Scientist: The target is a nucleotidyltransferase domain-containing protein from Cysteiniphilum, and the binder is a nanobody. Residues are numbered sequentially along each chain shown.
Target sequence: MLLRDKDHKLLVVLANNTIKTPCEIWVYGSRVDGSAHEASDLDLVIRSHDLKPLHTSELQAFKEAIQISNIPILVQVLDWARIPKVFHENILKRYAILKPLS
Starting nanobody, the first reference: QVQLQESGGGLVEAGGSLRLSCLGSGLTSRLVVIGWFRQAPGKEREFVASITVEIDTTNYADSVKGRFTISRDNAKNTVYLQMSSLKPEDTAVYYCAGWFAGIGAVWGQGTQVTVSS

A model of the two together, with the target as the first chain:
Amino acid sequence: MLLRDKDHKLLVVLANNTIKTPCEIWVYGSRVDGSAHEASDLDLVIRSHDLKPLHTSELQAFKEAIQISNIPILVQVLDWARIPKVFHENILKRYAILKPLS
Amino acid sequence: QVQLQESGGGLVEAGGSLRLSCLGSGLTSRLVVIGWFRQAPGKEREFVASITVEIDTTNYADSVKGRFTISRDNAKNTVYLQMSSLKPEDTAVYYCAGWFAGIGAVWGQGTQVTVSS
Repeated sequence: MLLRDKDHKLLVVLANNTIKTPCEIWVYGSRVDGSAHEASDLDLVIRSHDLKPLHTSELQAFKEAIQISNIPILVQVLDWARIPKVFHENILKRYAILKPLS
Repeated sequence: QVQLQESGGGLVEAGGSLRLSCLGSGLTSRLVVIGWFRQAPGKEREFVASITVEIDTTNYADSVKGRFTISRDNAKNTVYLQMSSLKPEDTAVYYCAGWFAGIGAVWGQGTQVTVSS
């Protein structure tokens, strides 16, 4: 995936400090399909271990921490359990793991 | 709890320098990421600079890269914004904000920076 090592490490640190529910975080979209440039959005989806919806407070805490850090690209964050199944099918075609299950 | 207090603002001529300070008190050891934001009259608040504590990683808005430097002094529980080559466009109220584990986001009350031409 097209992502600087320092931005990858930053996102993992922020996720570990904000989302306490065991989860995996995937990258999808242009940064994994070869169509991205340096200013492209970073598209993330969070998958809880049981694939149930995260508490909105955890998702919001992650977004707030990202906002304060202001990683130099726009980070879009979705909850796998809260998006339509057609999006699951599209994401499953091509993704990379940002944060393994933990 | 945690409180953040900015200081060091003032009036400065274009091309000049200022150093802003953000002093933390309370449970500041829980700091995950801290940064500076600014808001000019009639504009939305915008990001300036940040530092993520665990990995000591900094980020800067494009408009300030090469002119501003964020740093922290852990012993003094203080985060700094060294501002150089100031422009009238840098005129704003500057806020520090941090995200603290178990607490969430905390914002200071702001310090005015005015850059005259």
Every structure and binding outcome discussed here comes from a structure prediction model, not from a measurement. The first candidate carries one mutation in CDR2, Asn59 to Asp. How does it compare with the reference?

Colleague: Its predicted affinity falls a long way, so the reference stays as it is. In the reference, the binder's Asn59 uses its side chain to hydrogen-bond the backbone of the target's Ser69, and it also packs against Asn70. With Asp59 the model no longer settles on a placement for the nanobody, so there are no new contacts to compare. Asp is close to Asn in size but carries a negative charge, and that charge is the likely problem.

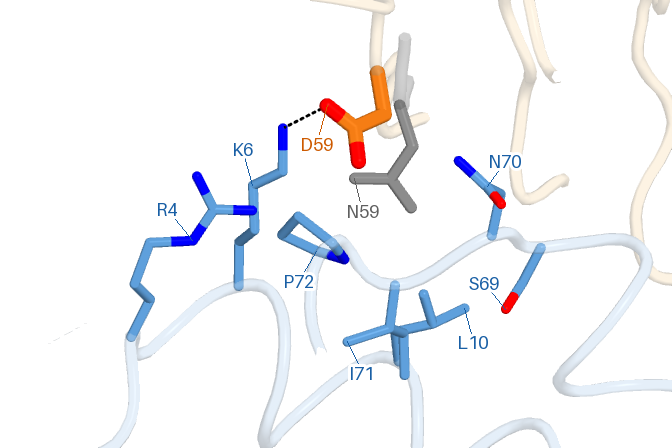
Asn59 to Asp, with the old side chain in gray, the new one in orange and target residues including Lys6, Ser69 and Asn70 in blue. Only one of the repeated predictions is pictured each time, with dashes for its possible hydrogen bonds; the text goes by what most predictions agree on, which may be fewer bonds.

Scientist: Next is a CDR3 mutation, Gly98 to Asp. What happens there?

Colleague: This candidate is inferior by the score, and by a large margin. Gly98 has no side chain and only grazes the target's Ile68. Asp98 puts a charged group next to that greasy residue, and the predicted binding mode is lost. A plausible reason is that Ile68 offers nothing to satisfy the charge.

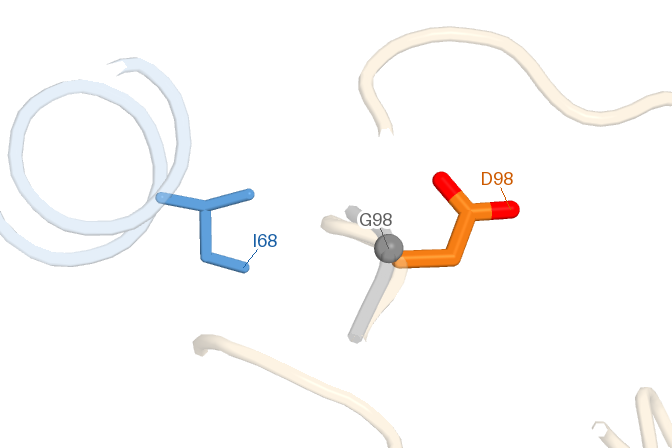
Gly98 to Asp near the target's Ile68, with the variant laid onto the earlier design's pose.

Scientist: The following candidate pairs two mutations, Asn59 to Gln in CDR2 and Trp99 to Leu in CDR3. Does the pair help or hurt?

Colleague: Predicted affinity rises, and both mutations enter the reference. On paper they give contacts away. Gln59 loses the hydrogen bond to Ser69 and touches its surroundings only lightly. Trp99 had packed across Asn17, Thr18, Ala61, Glu64, Ala65 and Ile68, while Leu99 keeps only Ala65. In return, the binder's Arg30 and Glu54 each gain a hydrogen bond to the target's Asn17, and Val33 now packs on Ala65. Perhaps the smaller Leu lets these neighbors settle closer, but the two mutations came together, so neither can claim the gain.

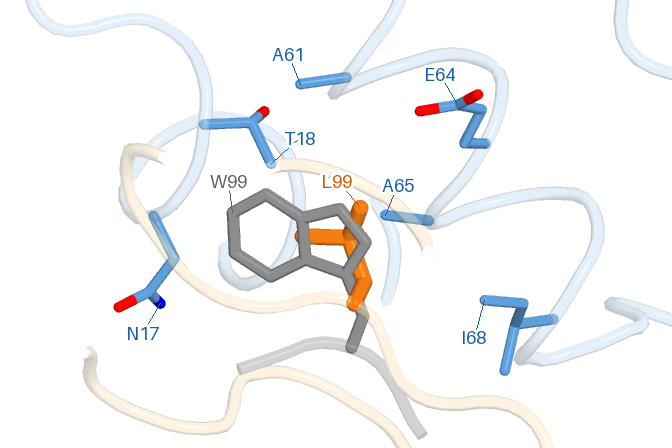
Trp99 to Leu, shown with the target's Asn17, Thr18, Ala61, Glu64, Ala65 and Ile68.

Scientist: With Gln59 and Leu99 in place, what does Glu54 to Leu in CDR2 do?

Colleague: It sends predicted affinity sharply down, and the reference is unchanged. Glu54 packs on the target's Val13 and hydrogen-bonds Asn17. Leu54 could still offer a greasy surface to Val13 but cannot hydrogen-bond Asn17, which may be why the model finds no dependable placement for this candidate.

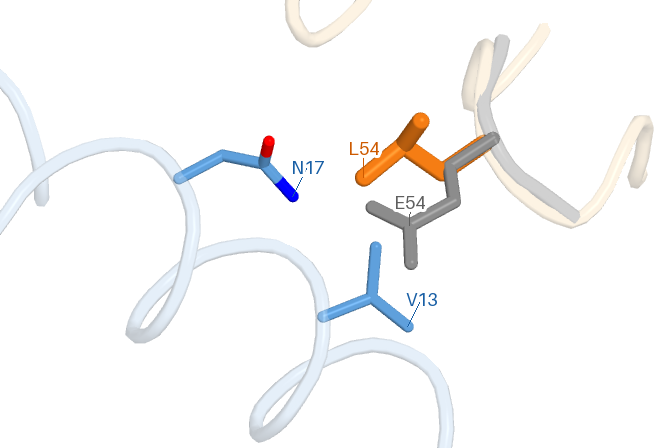
Glu54 to Leu near the target's Val13 and Asn17, with the variant laid onto the earlier design's pose.

Scientist: Now a double candidate: Val33 to Ile in CDR1 and Gly104 to Ser in CDR3. Both look conservative. Are they?

Colleague: Not by the score, where the candidate is far inferior. Val33 packs on the target's Leu14, Ala65, Ile68 and Ser69; Ile33 keeps all of these except Leu14. Residue 104 brushes Glu64 before and after. One lost contact hardly accounts for so large a drop, and the pair doesn't show which mutation is to blame.

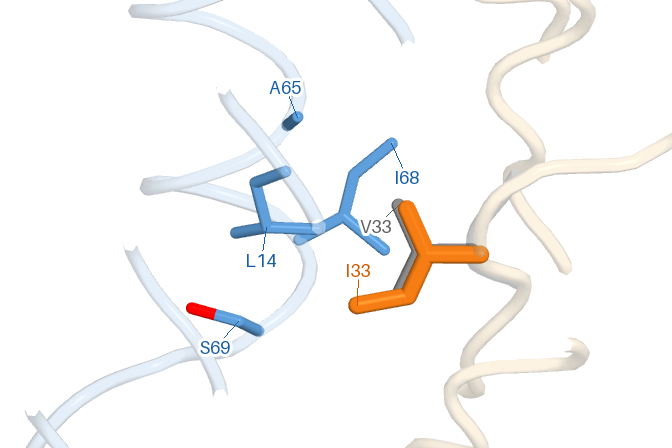
Val33 to Ile, shown with the target's Leu14, Ala65, Ile68 and Ser69.

Scientist: What about Ala105 to Arg, also in CDR3?

Colleague: This one is superior by the score, and Arg105 joins the reference. Ala105 already packs on the target's Glu64 and hydrogen-bonds it through its own backbone. Arg105 keeps both contacts and adds a salt bridge to Glu64, a hydrogen bond to Gln67 and packing on Ile68. The binder's Phe37 loses its contact with Ile68 along the way. The gain probably comes from setting a positive charge against the negative Glu64.

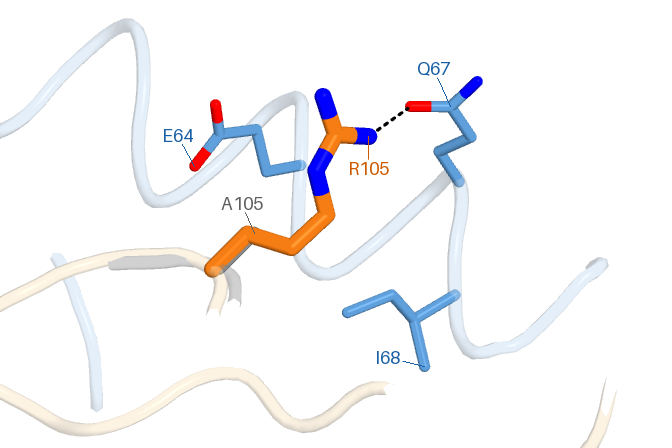
Ala105 to Arg, shown with the target's Glu64, Gln67 and Ile68.

Scientist: Would a smaller polar residue do the same job? The next candidate changes Arg105 to Asn.

Colleague: Predicted affinity falls, plainly though not drastically, and Arg105 stays. Asn105 is well occupied: it hydrogen-bonds Glu64 and the backbone of Ala61, and packs on Glu64, Ala65 and Ile68. But it is neutral, so the salt bridge is gone, as is the bond to Gln67. Farther away, Arg30 and Glu54 both lose their hydrogen bonds to Asn17. The missing charge is the simplest explanation.

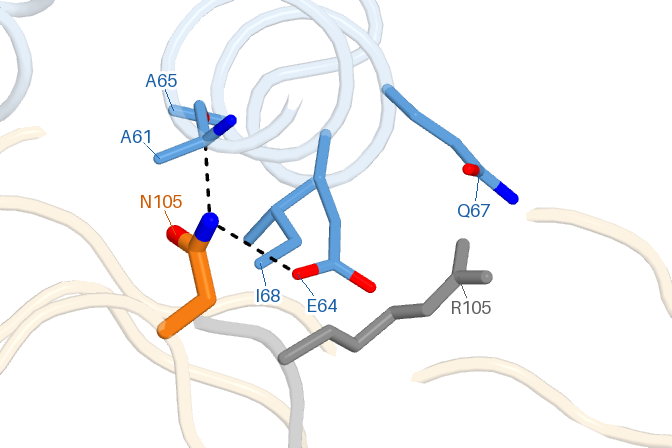
Arg105 to Asn, shown with the target's Ala61, Glu64, Ala65, Gln67 and Ile68.

Scientist: Then a candidate with Thr28 to Ile in CDR1 and Leu99 back to Trp in CDR3. Where does it land?

Colleague: Far below the reference in predicted affinity. Residue 28 has no steady contact with the target in either form. Trp99 recovers broad packing over Asn17, Thr18, Ala61, Glu64 and Ala65, yet Arg30 loses its hydrogen bond to Asn17 and Arg105 loses its backbone bond to Glu64. Perhaps the bulky Trp crowds its neighbors, though the Thr28 mutation may contribute too.

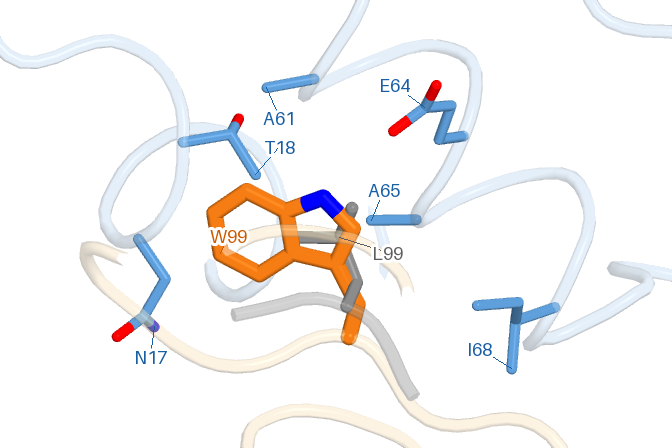
Leu99 to Trp, shown with the target's Asn17, Thr18, Ala61, Glu64, Ala65 and Ile68.

Scientist: Val32 to Tyr in CDR1 and Ser50 to Thr in CDR2 come together next. How do they fare?

Colleague: Badly: the candidate is inferior by a wide margin. Val32 packs on the target's Asn17, and Ser50 packs on Ser69 while its side chain hydrogen-bonds that residue's backbone. With the pair in place, no trustworthy docking emerges. Both new side chains are larger, so a lack of room is a fair guess, but the blame can't be divided.

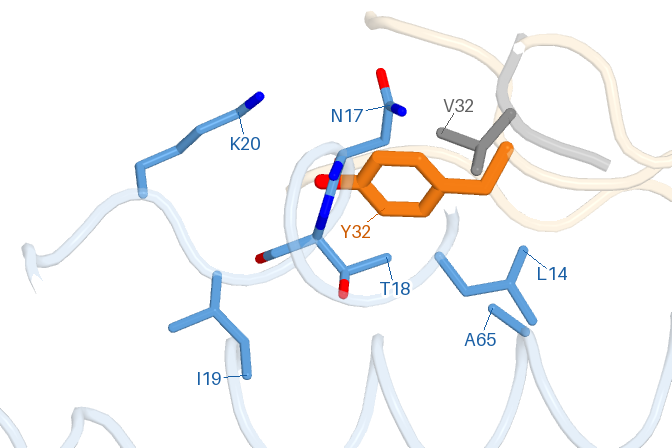
Val32 to Tyr, shown with target residues including Asn17, Thr18 and Lys20, the variant laid onto the earlier design's pose.

Scientist: And two tyrosines side by side in CDR1, from Ile34 to Tyr and Gly35 to Tyr?

Colleague: Another large fall in predicted affinity. Ile34 and Gly35 each make only slight contact with the target's Ile68, and the model cannot place the double mutant with any certainty. Two bulky rings probably need more space than this part of the nanobody has, although either one alone might be enough to cause the trouble.

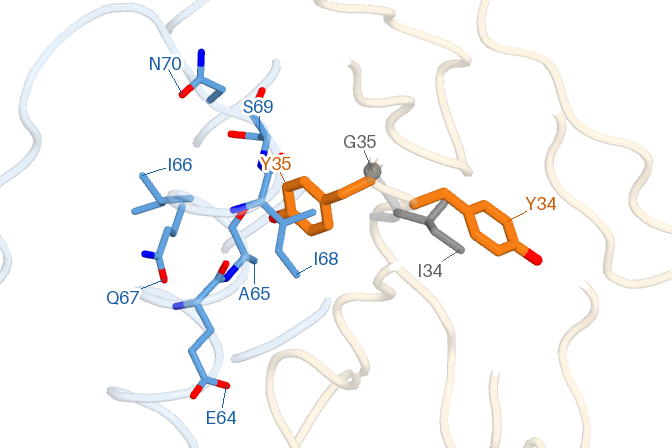
Ile34 to Tyr and Gly35 to Tyr, shown with target residues including Ala65, Ile68 and Ser69, the variant laid onto the earlier design's pose.

Scientist: Gly104 comes up again, this time alone, as Gly104 to Glu. What is the result?

Colleague: The candidate is far inferior by the score. Glu104 only skims the target's Glu64, just as Gly104 does, but Arg105 loses its salt bridge with Glu64, and Ile55 no longer packs on Lys9. A second negative charge beside Glu64 is the likely fault, since like charges repel.

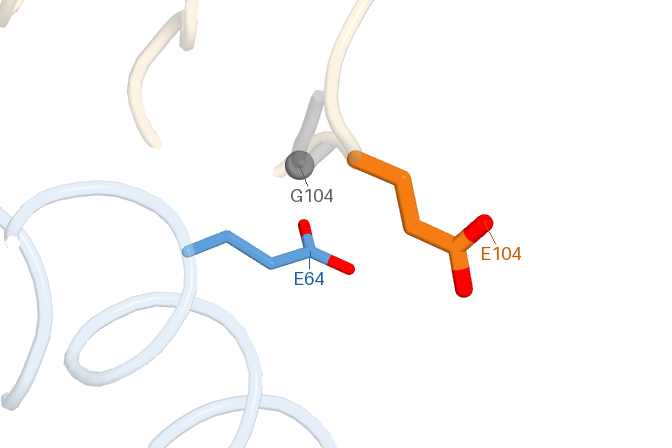
Gly104 to Glu, shown with the target's Glu64.

Scientist: The next candidate combines Ile34 to Met in CDR1 with Thr57 to Gln in CDR2. Which way does it go?

Colleague: Upward in predicted affinity, so Met34 and Gln57 are carried forward. Met34 grazes Ile68 much as Ile34 does. The visible change is at 57, where Thr barely reaches the target's Lys6 and the Gln side chain hydrogen-bonds its backbone. That longer polar reach may explain the gain, but the pair was not separated.

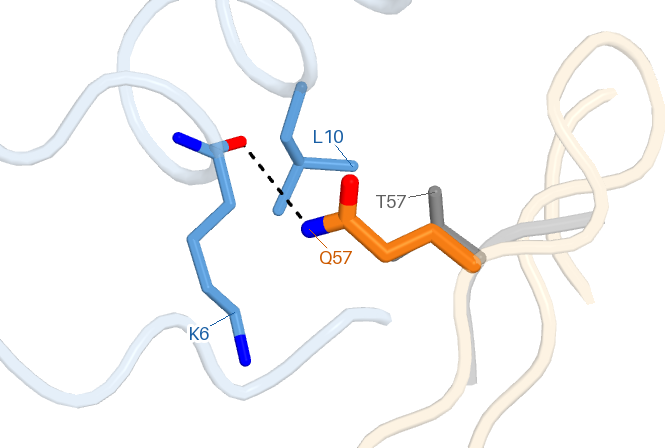
Thr57 to Gln, shown with the target's Lys6 and Leu10.

Scientist: What if Leu99 goes to Trp while Arg105 goes to Ala?

Colleague: That pair is inferior by the score, a plain loss, and the reference holds. Trp99 again spreads over Asn17, Thr18, Ala61, Glu64 and Ala65, and Phe37 regains Ile68. Ala105, however, only brushes Glu64 and Ile68, without the salt bridge or any hydrogen bond. The wider packing evidently doesn't make up for what is lost, probably above all the charge pairing at Glu64.

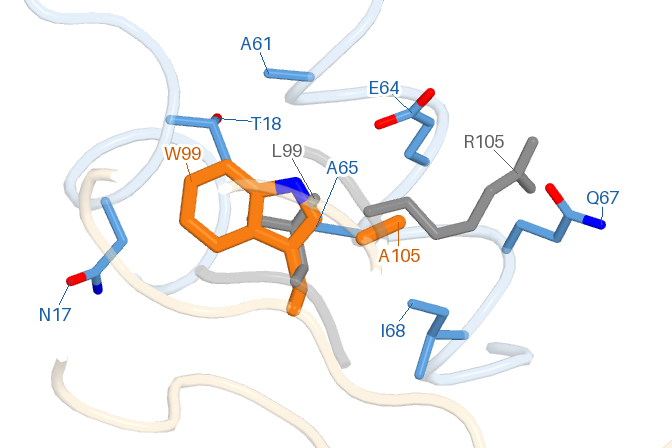
Leu99 to Trp and Arg105 to Ala, shown with target residues including Ala61, Glu64 and Gln67.

Scientist: Then Val32 to Glu in CDR1, together with Arg105 to Phe in CDR3?

Colleague: Predicted affinity drops heavily. The reference has Val32 against Asn17 and Arg105 bound to Glu64 and Gln67; the candidate has no reliable pose at all. Phe105 cannot pair with the charge on Glu64, which may be part of the reason, but Glu32 is an equally open suspect.

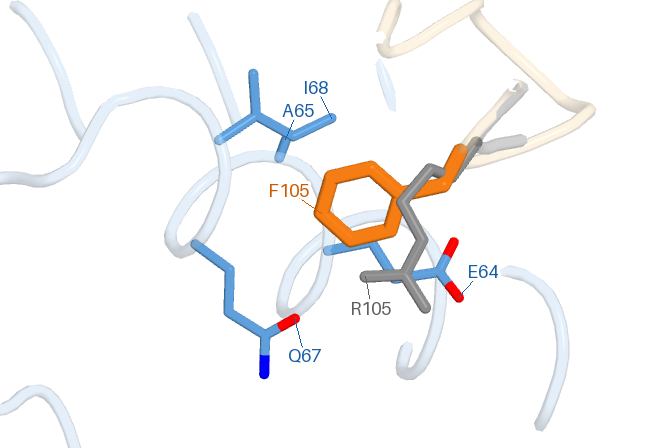
Arg105 to Phe, shown with the target's Glu64, Ala65, Gln67 and Ile68, the variant laid onto the earlier design's pose.

Scientist: Val33 to Asn and Glu54 to Asp, one in CDR1 and one in CDR2. Is either change tolerated?

Colleague: Not as a pair: the candidate is far inferior, and its binding mode dissolves in the model. Val33 packs on Leu14, Ala65, Ile68 and Ser69, a mostly greasy patch that polar Asn suits poorly. That is a likely cause, but Asp54, a shorter acid in place of the one that reaches Val13 and Asn17, could also matter.

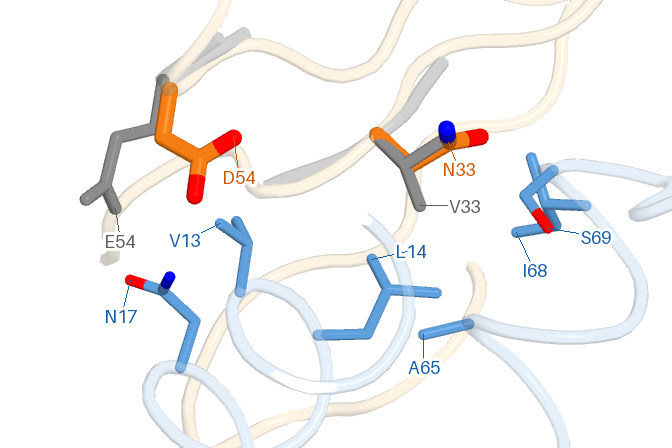
Val33 to Asn and Glu54 to Asp, shown with target residues including Val13, Leu14, Asn17 and Ile68, the variant laid onto the earlier design's pose.

Scientist: Now two CDR1 mutations, Arg30 to Tyr and Met34 to Val. What do the predictions say?

Colleague: They favor it: the candidate is superior by the score, and Tyr30 and Val34 enter the reference. Arg30 hydrogen-bonds the target's Asn17 but sits close to Lys20, another positive charge. Tyr30 keeps the bond, adds packing on Asn17 and removes the repulsion, which probably helps. Val34 touches Ile68 as lightly as Met34 did, and Ile55 gives up its packing on Leu10. Once more, the two mutations were not tested apart.

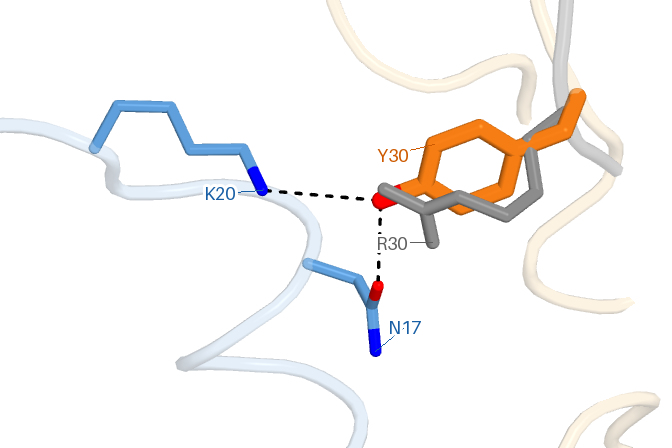
Arg30 to Tyr, shown with the target's Asn17 and Lys20.

Scientist: Which design stands at the end, and how does it differ from the start?

Colleague: The current reference is the overall best, with predicted affinity far above the starting design's. It carries Tyr30, Val34, Gln57, Gln59, Leu99 and Arg105.
Final sequence: QVQLQESGGGLVEAGGSLRLSCLGSGLTSYLVVVGWFRQAPGKEREFVASITVEIDQTQYADSVKGRFTISRDNAKNTVYLQMSSLKPEDTAVYYCAGLFAGIGRVWGQGTQVTVSS

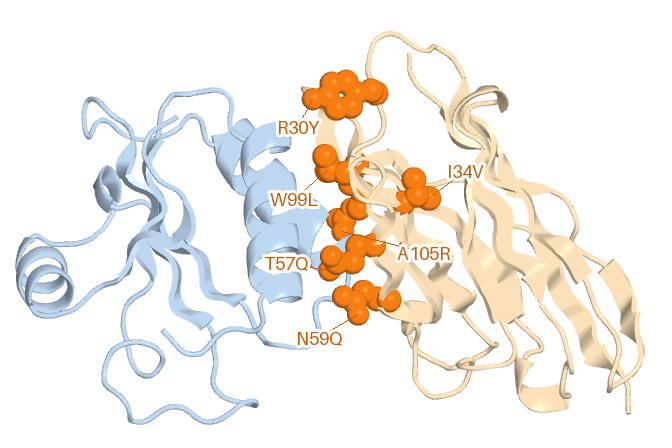
The whole final complex, with the target in pale blue, the binder in pale orange and the side chains that differ from the start as orange spheres.

Scientist: What, then, does this target want from a binder?

Colleague: The clearest demand is at binder position 105, facing Glu64. The predictions favor a positive Arg there: it beats Ala and Asn in single swaps, and the pairs that replace it also lose. Around Asn17, they favor Glu at 54, which packs on Val13 and hydrogen-bonds Asn17, and an uncharged aromatic Tyr at 30, away from a clash with Lys20, though Tyr30 arrived with Val34.

Scientist: And the greasier parts of the surface?

Colleague: Val33 suits the patch formed by Leu14, Ala65, Ile68 and Ser69; both replacements lose, but each came with a partner. Val32 and Ser50 also look best left alone, with the same doubt. At 99, the predictions lean toward a modest Leu over a broad Trp, so more packing isn't automatically better, although Trp was never tested by itself. At 57, a polar side chain long enough to reach the backbone of Lys6 looks useful, with its share of the gain unproven.

Scientist: What should a designer avoid?

Colleague: Negative charge at 59, 98 or 104, each a large loss on its own. Gln is accepted at 59 as part of a pair, and glycine is the safest choice at 98 and 104. Bulky rings at 34 and 35 are also disfavored as a pair, while Ile, Met and Val at 34 all keep the same light touch on Ile68. Overall, the predictions favor a positive charge for Glu64, neutral or acidic hydrogen-bonding partners for Asn17, and compact greasy side chains against the helices.